Swapping residues in a nanobody against Pal

The target is peptidoglycan-associated lipoprotein Pal, from the FCB group.

Target sequence: MAEEEARLAAEAEALHQEMMSLTTIYFDYDRSDVREDQHSVMDENARKLREYQPEDRVVVEGHTDERGTIEYNLALGERRAEAVKAYLVDAGVAEDRIDTVSYGEERQSVTGSDESALAQNRRVELKRQ

Starting nanobody, numbered sequentially rather than by an antibody scheme: QVQLQESGGGLVQPGGSLRLSCAASGTIYGLLFMGWYRQAPGKERELVASITSDGTIAYAESVEGRFTISRDNVKNTLYLQMNSLKPEDTAMYYCRDFLTNSWGQGTQVTVSS

The predicted pose of the binder on its target:
């Protein structure tokens, strides 16, 4: 009884954390289309948003690597965020739940100029509000 | 807050069947992790059946093969189909949402010849 209840509580907490967790997706250099290899991740993000706390808002944050001008990268980040929003809406997430913002190159996830670092910064993050 | 309301209990003869319903209202989560408990007079509340978001189902050994848990996320309703009922199934039956730790008020099932 007490052991079973502890196991159930741990399972519920793990499920909560899983359903709250949205996975970052990544982009090719100078592209804003959602790559085909990111579709399964986006489908899972959409499923979580539809199935868990479906009234909560989500912010879709667009990011770029450091190459290019600040102004160009703000626009690119916005296009990435809008592409992800469009994907989520098509997958059944209500449009009015989704806000987009672009940070361009101003919030790098990884410092560095090698391709590994640059690729990690070409991203969209999804954050539950 | 999630609010849960059981229904479908009653008096039934041994070998009979009942279907319990648990209607959820308030904040809607799609019934991701739900369970049915029962409490017989003078006994502790015990887990009867559970169902998770990926469809994994578990039953107490005493009811396996006779009871079936299911859910309808369109109606926000959890079900417990109880077949081949026995006198030892007599209890107050409760639904529980494990994510919110919410309980219903219960519905009485009495199996008596």

All structures and binding effects here are predicted by computation; none is measured in a laboratory.

Round 1. Q: What does p.Phe33Asp in the nanobody's CDR1 do? A: It is predicted to impair binding greatly, so the starting design remains the incumbent. Phe33 rests against Pal's Glu11 and Ala12, whereas the variant cannot be placed reliably. Losing the ring and bringing a negative charge near a glutamate probably both hurt.

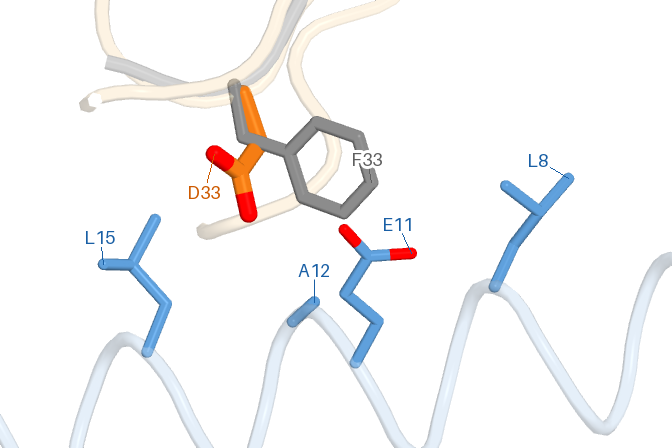
The p.Phe33Asp variant laid onto the earlier pose, with the old side chain gray, the new one orange and Pal's Leu8, Glu11, Ala12 and Leu15 blue. Only one of the repeated predictions is pictured each time, with dashes for its possible hydrogen bonds; a bond that most other predictions lack is treated as absent in the text.

Round 2. Q: How does p.Phe33Asn fare at the same position? A: A large loss of binding is predicted, again without a dependable docking. Asparagine is neutral, so charge repulsion cannot be the whole story. This patch of Pal's helix seems to prefer a broad, nonpolar partner.

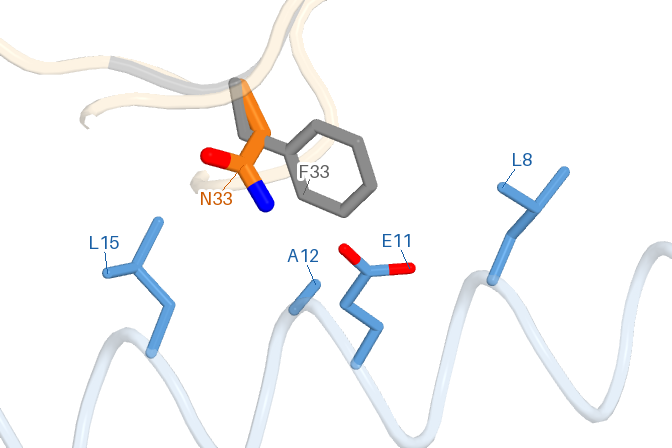
The p.Phe33Asn variant laid onto the earlier pose, beside Pal's Leu8, Glu11, Ala12 and Leu15.

Round 3. Q: What if p.Leu32Val in CDR1 accompanies p.Arg96Asn in CDR3? A: The pair is predicted to impair binding severely. In the incumbent, Leu32 lies against Pal's Met19 and Tyr52, and Arg96 forms a salt bridge with Pal's Glu5. The variant's placement is uncertain. Shorter reach or lost charge could explain this, but the swaps cannot be separated.

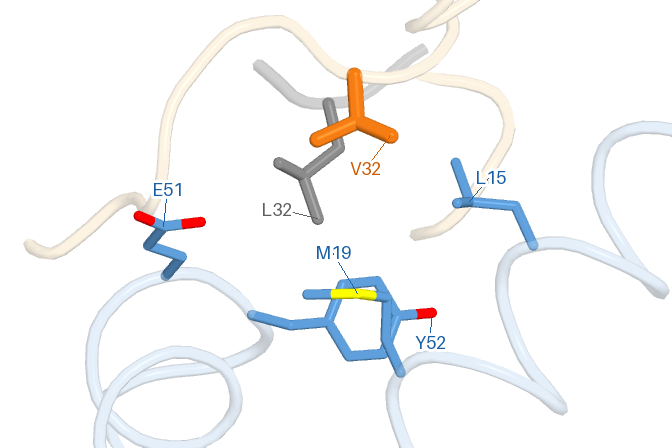
The p.Leu32Val swap with Pal's Leu15, Met19, Glu51 and Tyr52.

Round 4. Q: What comes of p.Tyr29Phe in CDR1 with p.Phe98Arg in CDR3? A: Predicted binding is greatly impaired. The incumbent's Tyr29 meets Pal's Tyr52 and Gln53, and its Phe98 covers Pal's Leu8; the variant yields no trustworthy arrangement. A charge against leucine is a plausible cause, though the missing tyrosine hydroxyl may also matter.

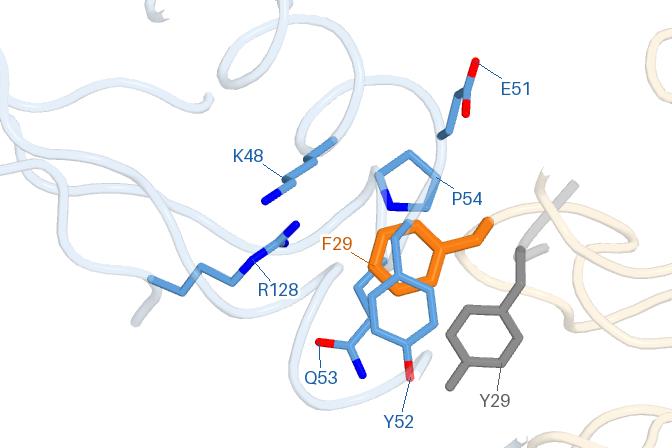
The p.Tyr29Phe swap laid onto the earlier pose, near Pal's Glu51, Tyr52, Gln53 and Pro54.

Round 5. Q: What is the effect of p.Arg96His in CDR3? A: It is predicted to impair binding. The salt bridge to Pal's Glu5 disappears, and His96 finds no lasting partner. Histidine is shorter and mostly uncharged, which likely makes it a poor match for that carboxylate.

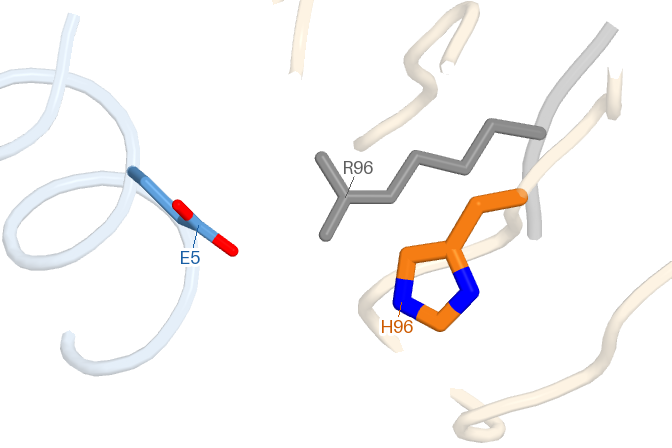
The p.Arg96His swap with Pal's Glu5.

Round 6. Q: Does p.Ile28Phe in CDR1 make a difference? A: Predicted binding is essentially unchanged, and the incumbent stays. Either side chain only grazes Pal's Pro54, so the larger ring apparently has little to engage.

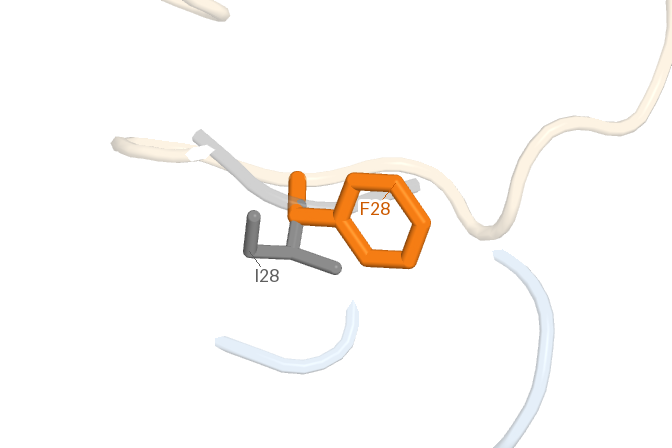
The p.Ile28Phe swap, with no Pal residue close enough to draw.

Round 7. Q: How about p.Phe98Leu in CDR3? A: This swap is predicted to impair binding sharply. Phe98 sits against Pal's Leu8, but with leucine the nanobody has no reliable placement. Hydrophobicity alone seems insufficient here, and the ring's size or flat shape may count.

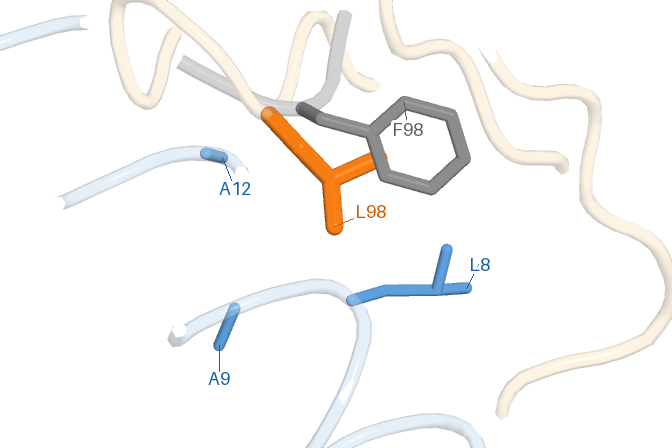
The p.Phe98Leu swap with Pal's Leu8, Ala9 and Ala12.

Round 8. Q: What happens with p.Thr52Pro in CDR2 plus p.Leu99Asn in CDR3? A: The prediction is heavily impaired binding. The incumbent's Thr52 merely brushes Pal's Glu11, while its Leu99 nestles among Pal's Ala12, Leu15, His16 and Tyr52. The variant does not dock convincingly. An amide may suit that largely nonpolar niche poorly, and proline may distort CDR2.

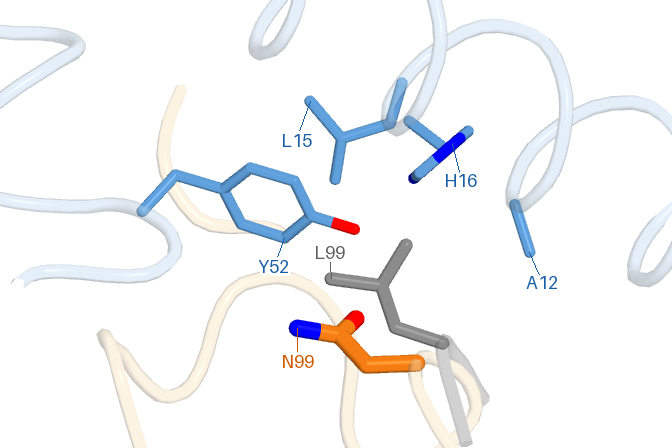
The p.Leu99Asn swap laid onto the earlier pose, among Pal's Ala12, Leu15, His16 and Tyr52.

Round 9. Q: What does p.Tyr29Glu in CDR1 do? A: It is predicted to improve binding, and the variant becomes the incumbent. Glu29 keeps the contact with Pal's Tyr52 but gives up the one with Pal's Gln53. The ring appears dispensable, although the contacts do not explain the gain.

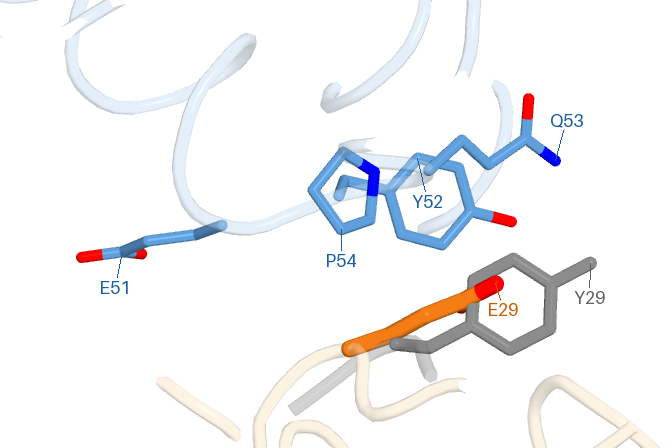
The p.Tyr29Glu swap with Pal's Glu51, Tyr52, Gln53 and Pro54.

Round 10. Q: What follows from changing that residue again, with p.Glu29Gly? A: Predicted binding improves, so Gly29 is carried forward. It trades Glu29's contact with Pal's Tyr52 for glancing approaches to Pal's Arg50, Glu51 and Pro54. Nanobody Gly30 gains a backbone-to-backbone hydrogen bond with Pal's Glu51, and nanobody Leu32 now leans on that residue too. Small, flexible glycine probably lets the loop settle closer.

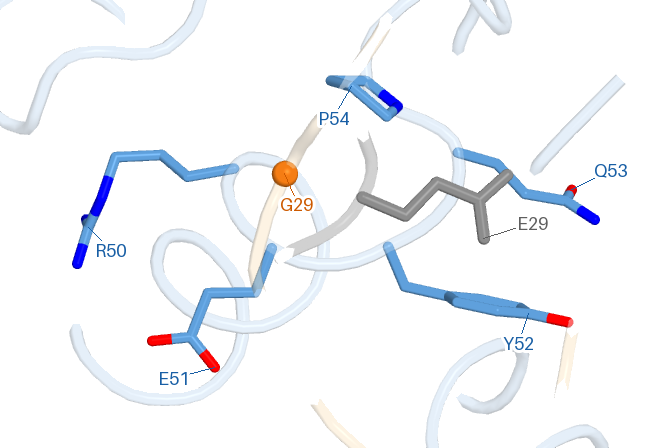
The p.Glu29Gly swap with Pal's Arg50 through Pro54.

Round 11. Q: How do p.Ile28Phe and p.Phe33Tyr fare together in CDR1? A: They are predicted to impair binding greatly. Phe28 reaches Pal's Tyr52. Tyr33 retains Pal's Leu8, Glu11 and Ala12, adding Leu15 and a hydrogen bond to Glu11. However, the nanobody shifts: its Leu47 picks up Pal's Met1, its Gly30 loses the backbone bond, and its Leu32 leaves Pal's Met19 and Glu51. Since p.Ile28Phe is neutral in round 6, suspicion falls on the added hydroxyl, though the loop has since changed.

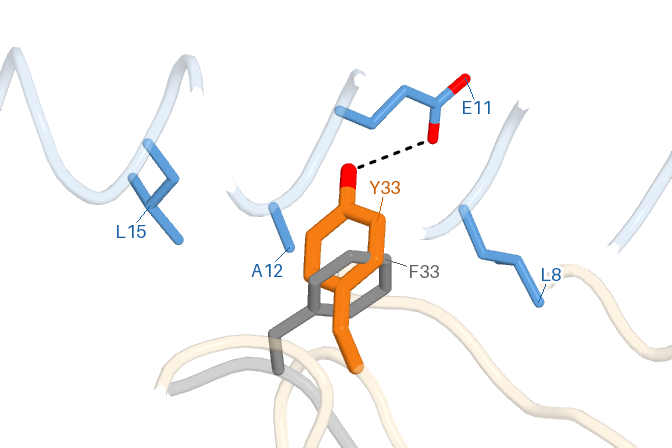
The p.Phe33Tyr swap with Pal's Leu8, Glu11, Ala12 and Leu15.

Round 12. Q: What about p.Leu99Ile in CDR3? A: A large drop in binding is predicted. Ile99 keeps Pal's Ala12, Leu15 and Tyr52 but misses His16. Nanobody Leu32, Tyr37 and Leu47 also lose packing against Pal's Glu51, Glu5 and Glu4, respectively. Branching nearer the backbone may unsettle the fit across the interface.

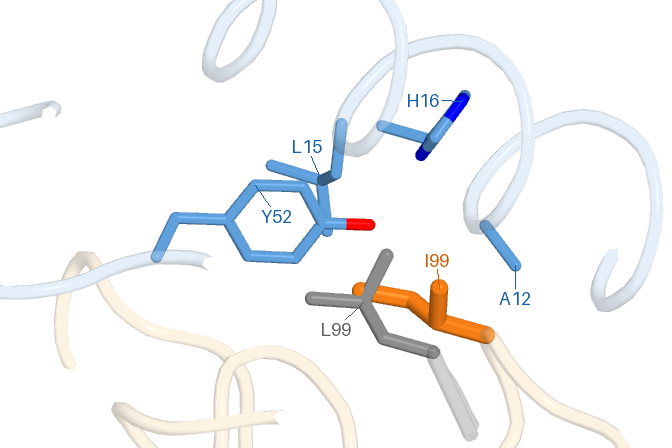
The p.Leu99Ile swap with Pal's Ala12, Leu15, His16 and Tyr52.

Round 13. Q: What results from p.Ile28Thr in CDR1 with p.Ser53Gly in CDR2? A: Together they are predicted to impair binding. Nanobody residue 28 moves its faint contact from Pal's Pro54 to Gln53, and Gly53 loses serine's light touch on Pal's Leu15. The backbone bond from nanobody Gly30 to Pal's Glu51 also goes, which may be the main cost, whichever swap causes it.

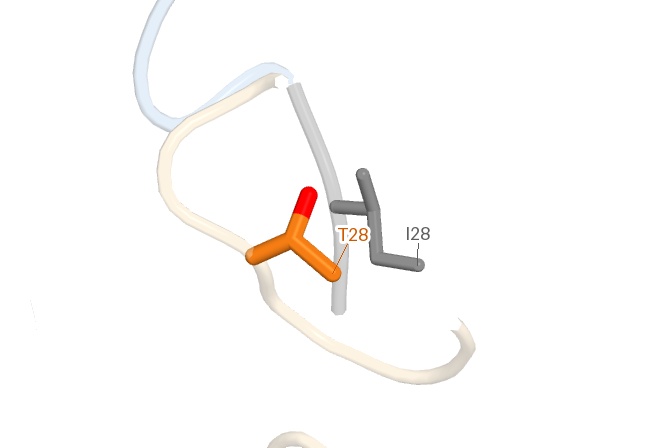
The p.Ile28Thr swap, with the old nanobody laid onto the new pose and no Pal residue near enough to draw.

Round 14. Q: What does p.Ser53Phe do in CDR2? A: Modelled binding is severely impaired. Where serine skims Pal's Leu15, the ring only skims Pal's Arg47. Nanobody Thr27 and Leu32 lose their respective contacts with Pal's Glu55 and Glu51, suggesting that the ring disturbs CDR1's seating and offers little in return.

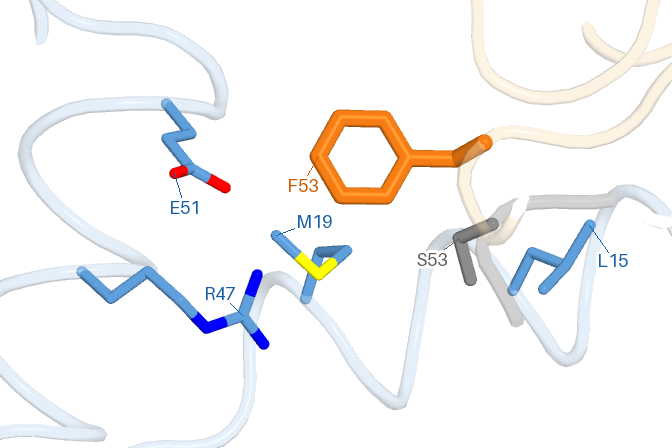
The p.Ser53Phe swap with Pal's Leu15, Met19, Arg47 and Glu51.

Round 15. Q: What if p.Phe33Pro in CDR1 joins p.Leu99Ile in CDR3? A: The combination is predicted to impair binding greatly. Pro33 retains only Pal's Ala12, and Ile99 again misses Pal's His16. The nanobody moves, bringing its Leu47 against Pal's Met1 and Glu5 and hydrogen-bonding its Ser50 to Pal's Glu4. Its Gly30 loses the backbone bond, and its Leu32 parts from Pal's Met19 and Glu51. The new contacts apparently cannot compensate.

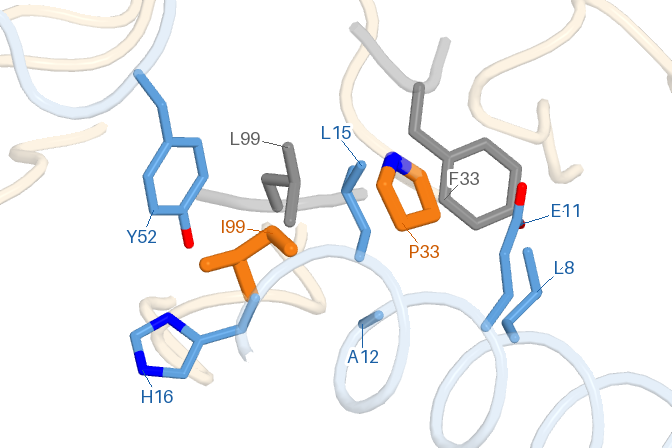
The p.Leu99Ile and p.Phe33Pro swaps with Pal's Leu8, Glu11, Ala12, Leu15, His16 and Tyr52.

Round 16. Q: How does p.Phe98Trp in CDR3 fare? A: Binding is predicted to suffer badly. The incumbent's Phe98 rests on Pal's Leu8, but the variant has no credible docking. Together with round 7, this suggests a close fit for which tryptophan is too bulky.

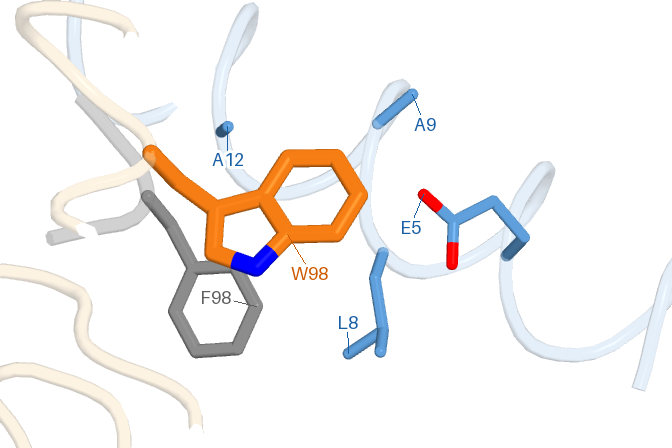
The p.Phe98Trp swap with Pal's Glu5, Leu8, Ala9 and Ala12.

Round 17. Q: What is the effect of p.Ile28Glu in CDR1? A: It is predicted to impair binding. Both residues just brush Pal's Pro54, so the contacts offer no explanation. Extra negative charge near an acidic target is one possibility, though glutamate is accepted next door in round 9.

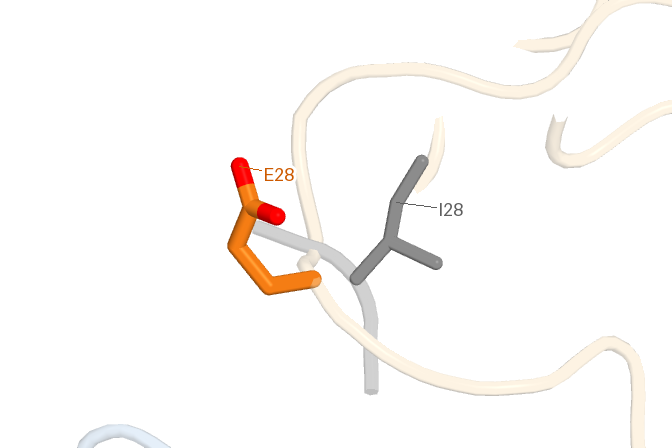
The p.Ile28Glu swap, with no Pal residue close enough to show.

Round 18. Q: What do p.Thr52Asn and p.Ser53Arg do together in CDR2? A: They are predicted to improve binding, and both enter the incumbent. Two marginal contacts become substantial. Asn52 hydrogen-bonds to Pal's Glu11, while Arg53 lies along Pal's Leu15 and Met19 and forms salt bridges with Pal's Glu18, Glu44 and Glu51. Arginine's long stem and positive tip seem to suit this mixed surface despite the like charge of Pal's nearby Arg47. Neither swap is tested alone, so the credit belongs to the pair.

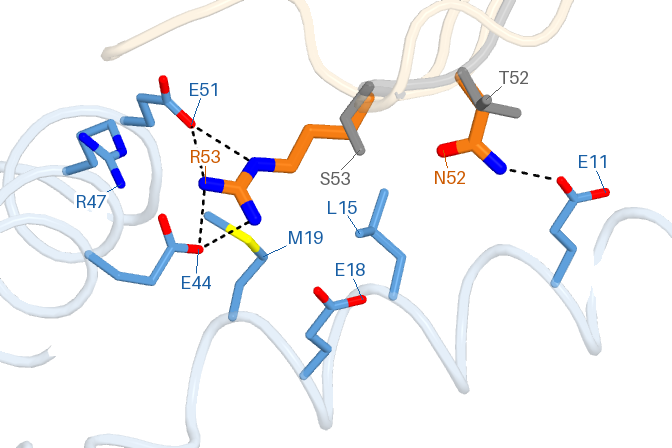
The p.Ser53Arg and p.Thr52Asn swaps with Pal's Glu11, Leu15, Glu18, Met19, Glu44, Arg47 and Glu51.

The best design overall carries p.Tyr29Gly, p.Thr52Asn and p.Ser53Arg. It is predicted to bind far better than the starting nanobody, and its interface is modelled with confidence.

Final sequence: QVQLQESGGGLVQPGGSLRLSCAASGTIGGLLFMGWYRQAPGKERELVASINRDGTIAYAESVEGRFTISRDNVKNTLYLQMNSLKPEDTAMYYCRDFLTNSWGQGTQVTVSS

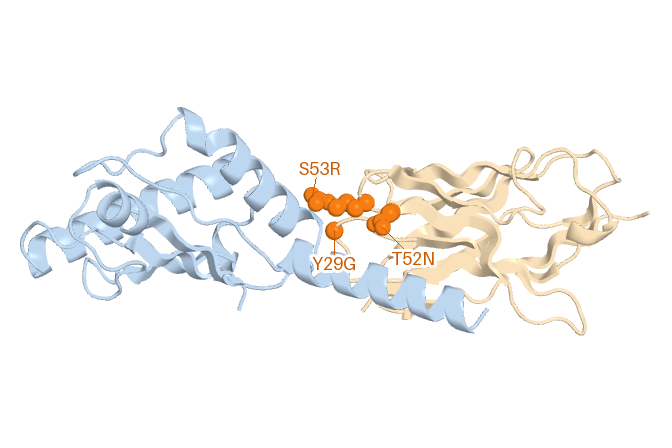
The final complex, with Pal pale blue, the nanobody pale orange and side chains that differ from the start as orange spheres.

Against Pal, the predictions favor a closely fitted hydrophobic core. The nanobody's Phe33 and Phe98 cover the helical patch around Pal's Leu8, its Leu99 fits among Pal's Ala12, Leu15, His16 and Tyr52, and its Leu32 meets Pal's Met19, Glu51 and Tyr52.

Around that core, they favor positive charges and hydrogen-bond donors facing Pal's glutamates: nanobody Arg96 and framework Tyr37 for Glu5, and the pair Asn52 and Arg53 for Glu11, Glu18, Glu44 and Glu51. Glycine does best of the residues tried at nanobody position 29, apparently by letting the neighboring backbone bond to Pal's Glu51.

The predictions argue against polar replacements for nanobody Phe33, removing the charge of Arg96, glutamate at position 28 and phenylalanine at position 53. Even conservative swaps at nanobody positions 98 and 99 are costly, and added contacts seem a poor trade when they pull CDR1 away from Pal's Met19 and Glu51.